The target was CutA, a bacterial divalent-cation tolerance protein, and the binder was an antibody Fv.

Target sequence: MAEAVVAMTTTNTEREAKSLASLLVSKRCAACVQIVSKINSVYEWEGEIHSDQEYLLMIKTQEKLVDKVKNLIIENHSYEVPEFLVLPVVDSTEDYMNWICRVTK

Starting design: VH: QVQLVQSGAEVKKPGSSVKVSCKASGYTFTSIRINWVRQAPGQGLEWMGRINPYNGGTDYNGKFKGRVTITADKSTSTAYMELSSLRSEDTAVYYCARGGGKPRALAYWGQGTLVTVSS VL: DIVMTQTPLSLPVTPGEPASISCRSSKSFDDPLAINFIYWYLQKPGQSPQLLIYQLSLRASGVPDRFSGSGSGTDFTLKISRVEAEDVGVYYCAQDLNRRPTFGGGTKVEIK

Predicted structure:
């Protein structure tokens, strides 16, 4: 059975979040992309603390497809230094895992 | 404050090479790519290439056919652009520039370096 | 390469009046992700270029709200709602699709 992951990235507009989600699903490198709207991101950049509203994408896919997802994000993301983090899925249901594998390649 | 400070103007003969420096300060040099853009007198802007100072990786505008070499020195926080086999058409102001971190667009620019190629 | 064609080449303006600059690309930016790579720069006399607009319509830090960007497909527009004397210079549209930047030929805005 293939191993699943949740990849994560953020965008500064909802339009971009929706378009990246659609791209990843249409390329069959994600089974599902959930968009969490209007998160508040607090971070330091170049000596200053920033607080921005962003959109969080939670990308469900197979571990073997992470590089494809990463490359699509890097190519299409409006940020110069976008977030890209990958979390392992330690447990799921068999039917859900079968679905992820069936719709991704 | 982010600053990109370039080397001074140069006068070169056709067939020679020029190497322009771009010293970065006010940020972590290896965190952001440095781009090179030139502007011929009275003309628009032309992207030449870029370097990732973290790993030395480069991307070039193929129009220059390997005449451009972009390098970076982490120890001095300085990027370099070398243009070889100079022609009179290479007379231009050469800029280094970097993105804004979130925006890819070139948010910070050096002051420019005039390179004049004359016989 | 994607060619960016600006009109007009020269735009004499009277302070207080609106101005509009057009940019046309040789390739359509129909994909919503592609328009994120449409930018506008201003080069004031004797200065380096400065970023005005990124992601089609977002103003860079410190850029007054009289500047606005818009467009779709192959047609993009920068508008200045009321021109001020400090707005003189050459305006460039630009694109960075596929990390291969190209710039328009420029539009010189000057006080008449």
């Amino acid at each position: 059975m293939a191993e699943a992951v949740v990849a994560m990235t953020t965008t500064n507009t909802e339009r971009e979040a929706k378009s990246l989600a659609s791209l990843l699903v249409s390329k069959r490198c994600a089974a599902c992309v959930q968009i969490v709207s209007k998160i508040n991101s607090v971070y330091e950049w170049e000596g200053e603390i920033h607080s921005d509203q962003e959109y969080l994408l939670m990308i469900k896919t197979q571990e073997k497809l992470v590089d494809k997802v990463k490359n699509l994000i890097i190519e299409n993301h409006s940020y110069e230094v976008p977030e890209f983090l990958v979390l392992p899925v330690v447990d799921s249901t068999e039917d859900y895992m079968n679905w992820i594998c069936r719709v991704t390649k | 404050q982010v600053q990109l400070v370039q080397s001074g103007a140069e006068v070169k003969k056709p067939g020679s090479s020029v190497k322009v420096s771009c010293k970065a300060s006010g940020y972590t040099f290896t965190s952001i790519r440095i781009n090179w853009v030139r502007q011929a007198p009275g003309q628009g802007l032309e992207w030449m290439g870029r370097i990732n100072p973290y790993n030395g990786g480069t991307d070039y505008n193929g129009k220059f056919k390997g005449r451009v070499t972009i390098t970076a020195d982490k120890s001095t926080s300085t990027a370099y652009m070398e243009l070889s086999s100079l022609r009179s058409e290479d007379t231009a102001v050469y800029y280094c520039a970097r993105g804004g971190g979130k925006p890819r667009a070139l948010a910070y620019w050096g002051q420019g370096t005039l390179v004049t190629v004359s016989s | 390469d994607i060619v960016m064609t600006q009109t007009p080449l020269s735009l004499p303006v009277t302070p207080g009046e609106p101005a509009s600059i057009s940019c046309r690309s040789s390739k359509s930016f129909d994909d919503p992700l592609a328009i994120n790579f449409i930018y506008w720069y201003l080069q004031k006399p004797g200065q380096s270029p400065q970023l005005l607009i990124y992601q089609l319509s977002l103003r860079a830090s410190g850029v007054p709200d009289r500047f606005s960007g818009s467009g779709s497909g192959t047609d993009f527009t920068l508008k200045i709602s009321r021109v001020e004397a400090e707005d003189v210079g050459v305006y460039y549209c630009a694109q960075d699709l596929n990390r291969r930047p190209t710039f328009g030929g420029g539009t010189k805005v000057e006080i008449k």

The site spanned helical residues such as S19, L23 and N76, the strand residues Y43, W45, D52 and E54, and loops including E46 and H77 to V81. Numbering is sequential along each chain; binder residues are marked VH or VL, and target residues have no prefix. All structures and outcomes were computed, and none was measured experimentally.

## Trial 1: VH G101M

VH G101, in CDR-H3, formed backbone hydrogen bonds with E80 and V81. With methionine there, the design ranked better and became the working design. VH M101 kept those bonds and lay against Y43, W45 and V81, probably filling a hydrophobic patch that glycine had left uncovered.

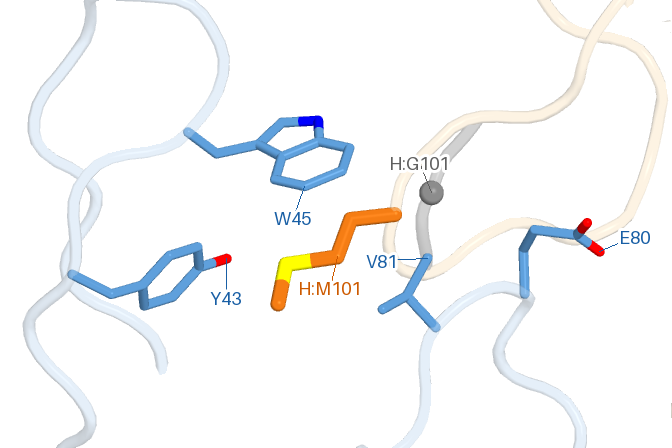
VH G101M beside Y43, W45, E80 and V81, with the old side chain in gray, the new in orange and target residues in blue. The close-ups each come from a single predicted structure, whose polar contacts are dashed; the text counts only contacts that most of the models share.

## Trial 2: VL R99Y

VL R99, in CDR-L3, formed a salt bridge with E80. Tyrosine left the ranking essentially unchanged and was not kept. It hydrogen-bonded to the I74 backbone instead, which may have offset the lost charge pair.

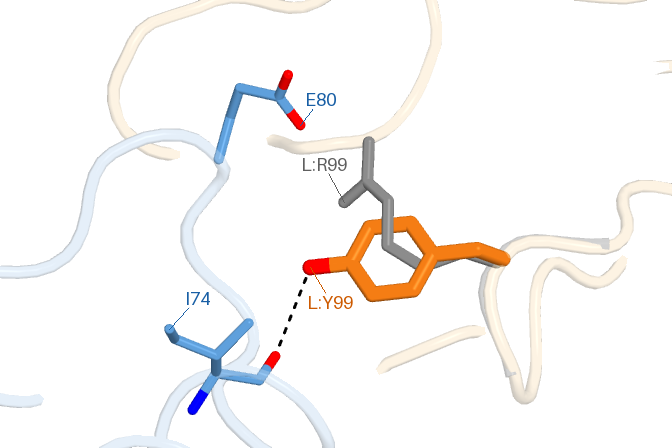
VL R99Y with I74 and E80.

## Trial 3: VH M101I and VL Y54K

VH M101 covered Y43, W45 and V81, while the framework residue VL Y54 only grazed N12. Changing them to isoleucine and lysine gave a large predicted loss. VH I101 retained W45 but lost Y43 and V81, and VL K54 found no stable partner. The shorter, β-branched isoleucine may have fitted the patch poorly, though the two edits' effects could not be separated.

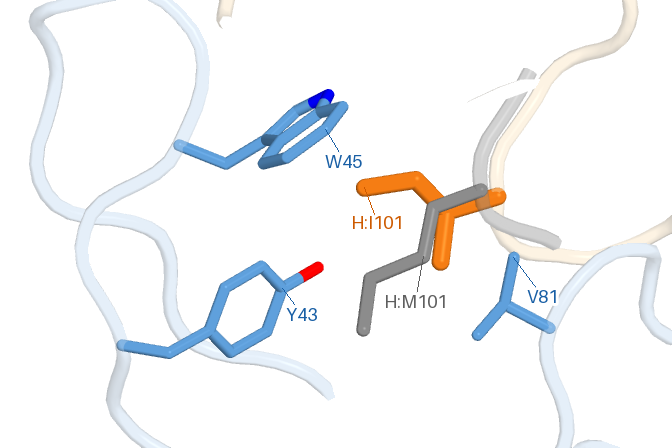
VH M101I with Y43, W45 and V81.

## Trial 4: VH G100L and VL Y54Q

VH G100 made marginal contact with E80, as VL Y54 did with N12. The variant with leucine and glutamine ranked worse. Neither residue gained a partner, and VH M101 and VH K102 both stopped resting on Y43. A side chain at VH 100 may have distorted CDR-H3, but losing the VL aromatic ring could also have mattered.

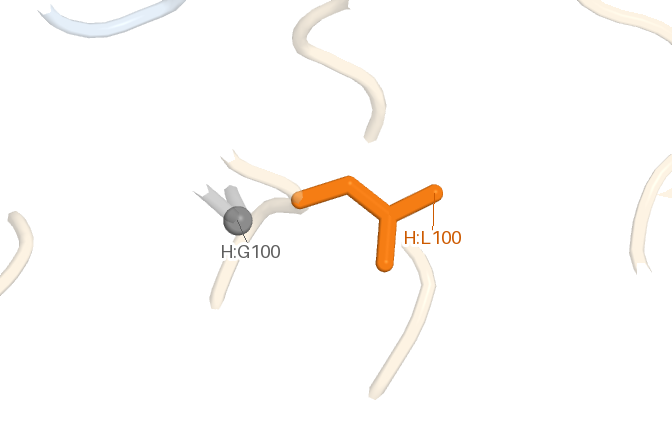
VH G100L, with no target residue near enough to be drawn.

## Trial 5: VH G99P and VL L56F

Neither VH G99 in CDR-H3 nor VL L56 in CDR-L2 contacted the target consistently. Proline and phenylalanine together produced a predicted gain, and both entered the working design. VH P99 sat against E80 and VL F56 against R15, while CDR-L1 gained contact with S19 and gave up contacts with R15 and E16. Proline may have stiffened its loop, and an aromatic ring suits an arginine neighbor, but neither edit was tested alone.

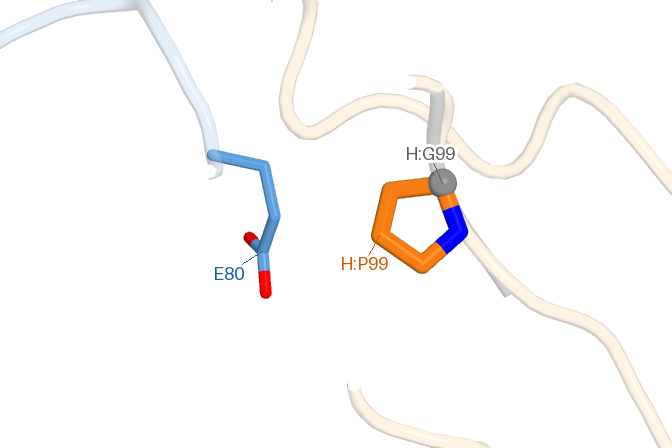
VH G99P with E80.

## Trial 6: VH S31T and VH G100W

VH S31, in CDR-H1, brushed W45 and V81, and VH G100 lay just within reach of E80. The threonine and tryptophan pair was expected to reduce affinity. VH T31 reached W45, but VH W100 added no real contact; VH M101 lost its backbone bond to V81, and VH K102 lost Y43. As in trial 4, bulk at VH 100 coincided with disturbed neighbors, suggesting that the loop needed glycine.

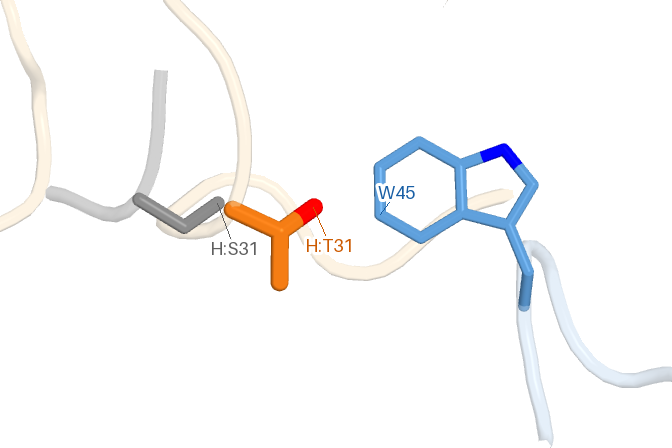
VH S31T with W45.

## Trial 7: VH Y27N and VH R104Y

VH Y27 rested against E46. VH R104, in CDR-H3, hydrogen-bonded to the I74 and H77 backbone, paired backbone to backbone with S78, and touched E80. With asparagine and tyrosine in their places, the design ranked worse. VH N27 scarcely reached E46, although VH T28 engaged it. VH Y104 lay along S78, Y79 and E80 without arginine's hydrogen bonds, a plausible cost that was not isolated here.

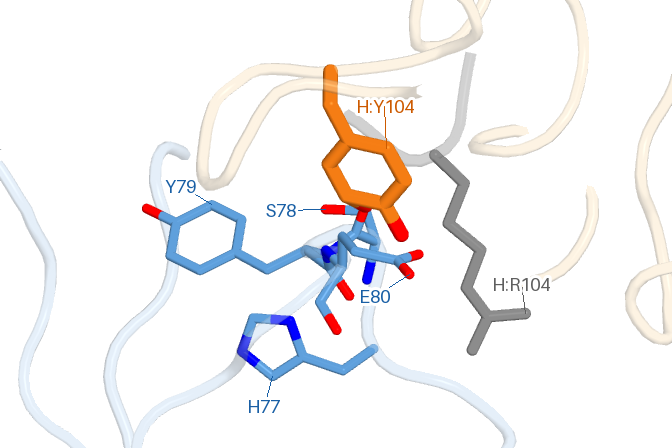
VH R104Y with H77, S78, Y79 and E80, the old binder superimposed on the new pose.

## Trial 8: VL N36L

VL N36, in CDR-L1, lay against S78. Leucine made no appreciable difference to the ranking and was not retained. It added contact with E16, perhaps balanced by the contacts that VH K102 and VH R104 lost with E80.

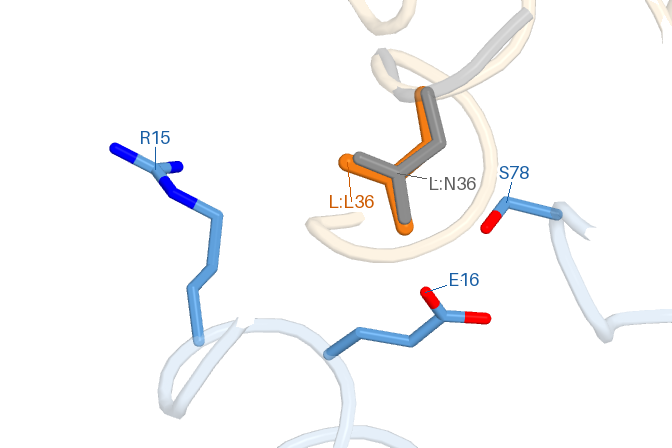
VL N36L with R15, E16 and S78.

## Trial 9: VH S31F and VL F37I

VH S31 lightly touched W45 and V81, and VL F37, in CDR-L1, covered H77 and S78. Substituting phenylalanine and isoleucine was expected to hurt greatly. VH F31 met W45, but VL I37 made no lasting contact, and VL P32 and VL F56 lost S19 and R15, respectively. Removing the ring that reached the H77 loop seemed the likelier cause, though the pairing left this uncertain.

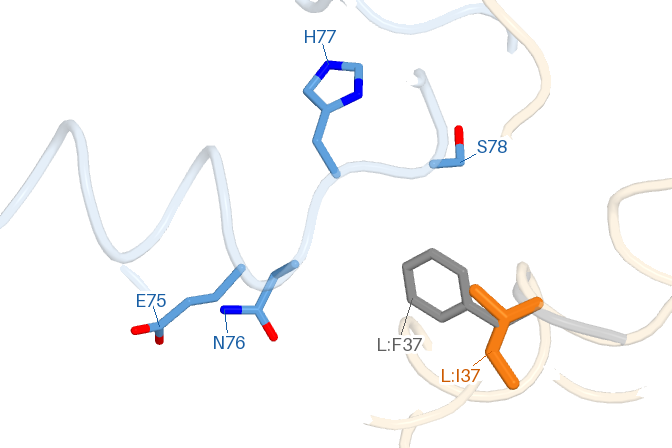
VL F37I with E75, N76, H77 and S78.

## Trial 10: VH R104Y

VH R104, which bonded to the backbone of I74, H77 and S78 and touched E80, was changed to tyrosine on its own. The result ranked far worse. Only the S78 backbone bond survived, while VH M101 lost V81 and VH K102 lost its hydrogen bond to Y43. Arginine can donate hydrogen bonds to several carbonyls at a helix end, and this probably helped seat CDR-H3. The contacts did not clearly explain why trial 7 had suffered less.

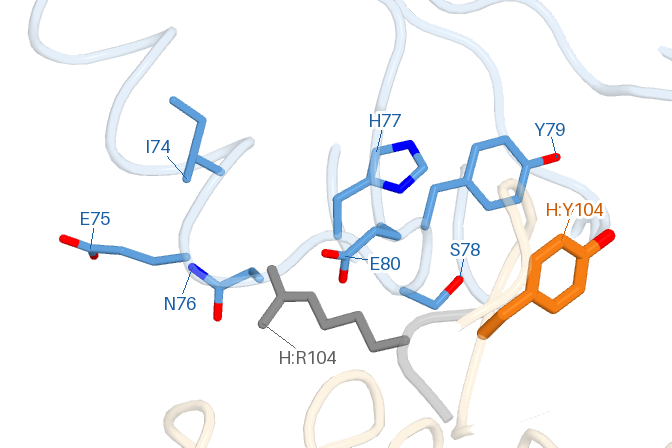
VH R104Y with target residues I74 to E80.

## Trial 11: VH K102R and VL F37L

VH K102 formed salt bridges with D52 and E54, hydrogen-bonded to Y43, and contacted Y79 and E80; VL F37 covered H77 and S78. Arginine and leucine at these positions brought a predicted loss. VH R102 kept both salt bridges and traded the Y43 hydrogen bond for one to Y79, whereas VL L37 only skimmed H77 and S78. Together with trial 9, this suggested that aliphatic side chains were poor substitutes at VL 37, without clearing the arginine.

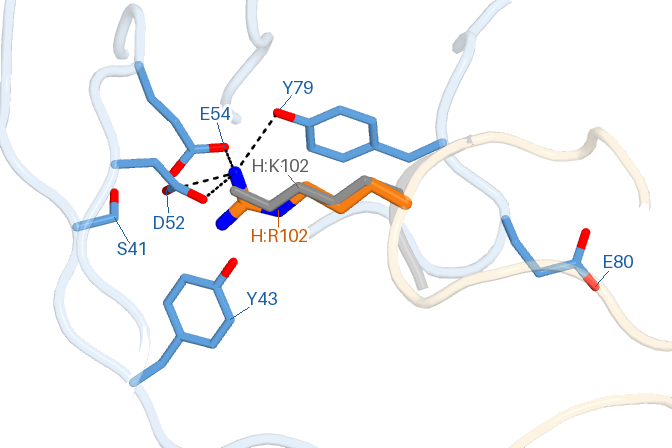
VH K102R with S41, Y43, D52, E54, Y79 and E80.

## Trial 12: VH R104N and VL F56Q

VH R104 bonded to the backbone around H77, and VL F56 leaned on R15. Their replacement by asparagine and glutamine was expected to reduce affinity sharply. VH N104 kept S78 and E80 but was apparently too short to reach the I74 and H77 backbone, and VL Q56 largely released R15. The result agreed with a need for arginine at VH 104, although the VL edit may have contributed.

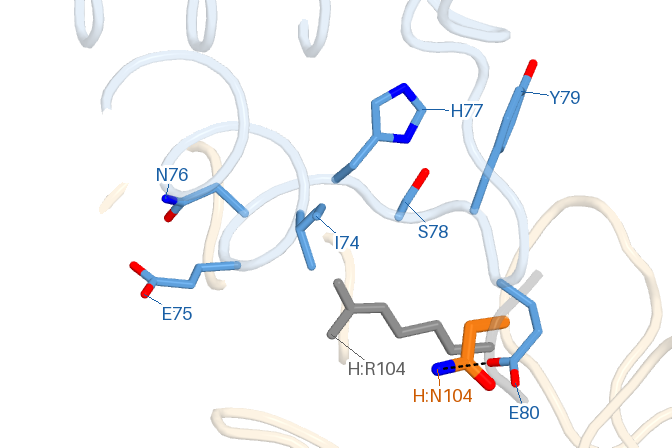
VH R104N with target residues I74 to E80.

## Trial 13: VH S31Y

VH S31, at the fringe of W45 and V81, was changed to tyrosine. The design ranked about the same, and serine stayed. Like threonine and phenylalanine, tyrosine contacted W45, evidently to little benefit. Its tolerance hinted that the accompanying edits had driven the losses in trials 6 and 9.

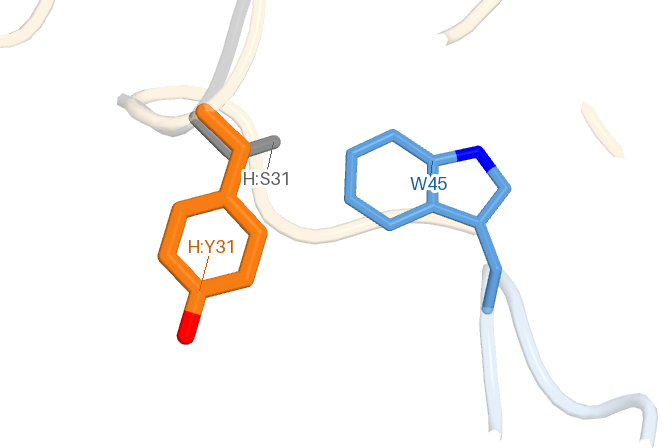
VH S31Y with W45.

## Trial 14: VL Y54W and VL F56K

VL Y54 had only slight contact with N12, and VL F56 lay against R15. Tryptophan and lysine together were expected to enhance affinity and were carried into the working design. VL W54 spread across N12, S78 and Y79. VL K56 had no persistent contact, but VL P32, VL I35 and VL N36 now engaged R15. The broader indole ring may have filled a gap, or removing phenylalanine may have freed R15 for CDR-L1, or both.

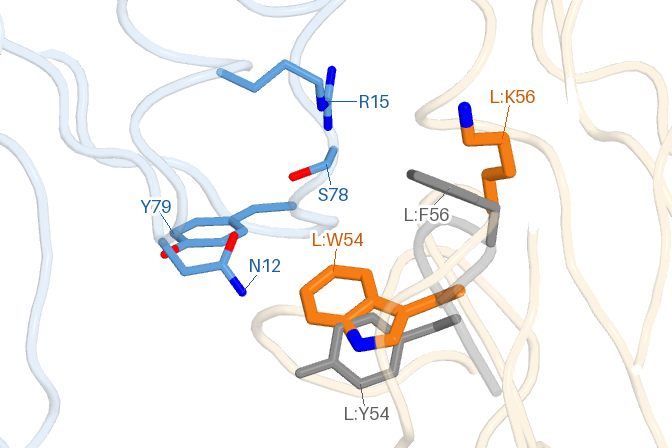
VL Y54W and VL F56K with N12, R15, S78 and Y79.

## Trial 15: VL N36F and VL R99K

VL N36 by now hydrogen-bonded to R15, E16 and the N76 backbone and touched S78, while VL R99 paired with E80. With phenylalanine and lysine, the design ranked far worse. VL F36 touched R15 and E16 without hydrogen bonding, VL K99 lost the salt bridge, and neighboring contacts with R15 and S78 disappeared. Because trial 2 had tolerated losing that bridge, disruption of the newly formed polar network seemed the likelier cause, though neither edit was isolated.

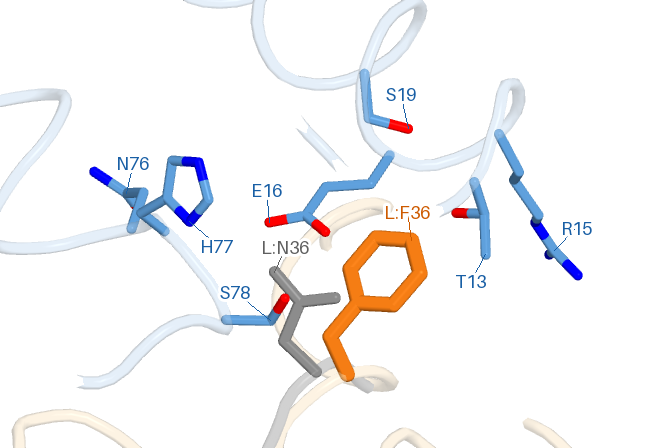
VL N36F with T13, R15, E16, S19, N76, H77 and S78.

## The final design and the target's preferences

The best design was that of trial 14, which differed from the start by VH G99P, VH G101M, VL Y54W and VL L56K. It ranked far better than the start, and its interface was predicted with confidence.

Final design: VH: QVQLVQSGAEVKKPGSSVKVSCKASGYTFTSIRINWVRQAPGQGLEWMGRINPYNGGTDYNGKFKGRVTITADKSTSTAYMELSSLRSEDTAVYYCARPGMKPRALAYWGQGTLVTVSS VL: DIVMTQTPLSLPVTPGEPASISCRSSKSFDDPLAINFIYWYLQKPGQSPQLLIWQKSLRASGVPDRFSGSGSGTDFTLKISRVEAEDVGVYYCAQDLNRRPTFGGGTKVEIK

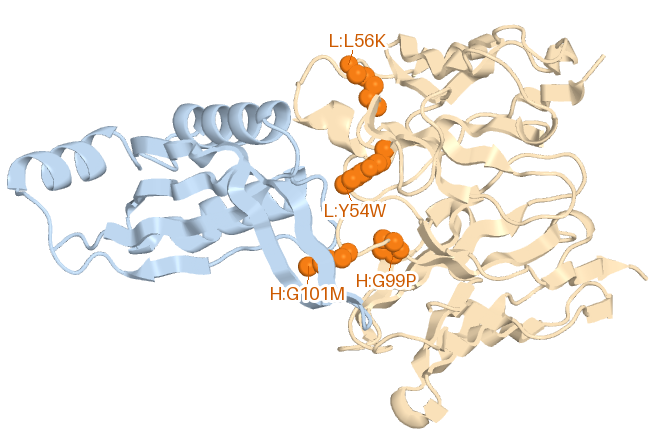
The final complex, with the target in pale blue, the binder in pale orange and side chains that differ from the start as orange spheres.

The predictions favored a CDR-H3 whose backbone paired with S78, E80 and V81, with a long, flexible hydrophobic residue at VH 101 covering Y43, W45 and V81. They also favored arginine at VH 104, although its side-chain hydrogen bonds were not evident in the final model. Positive charges met the acidic residues: VH K102 at D52 and E54, VH R98 at E46, and VH R33 at E80, with VH R98 and VH R33 never varied.

On the VL side, the favored design placed aromatic rings at VL 37 and VL 54 against the N76 to Y79 stretch, a small polar residue at VL 36 beside R15 and E16, and the untested VL L33 against L20 and L23. Enlarging VH 31 brought no predicted benefit. The clearest edit to avoid was replacing VH R104. On the weaker evidence of paired edits, the predictions also disfavored bulk at VH 100, β-branching at VH 101, aliphatic residues at VL 37, phenylalanine at VL 36 and loss of the ring at VL 54.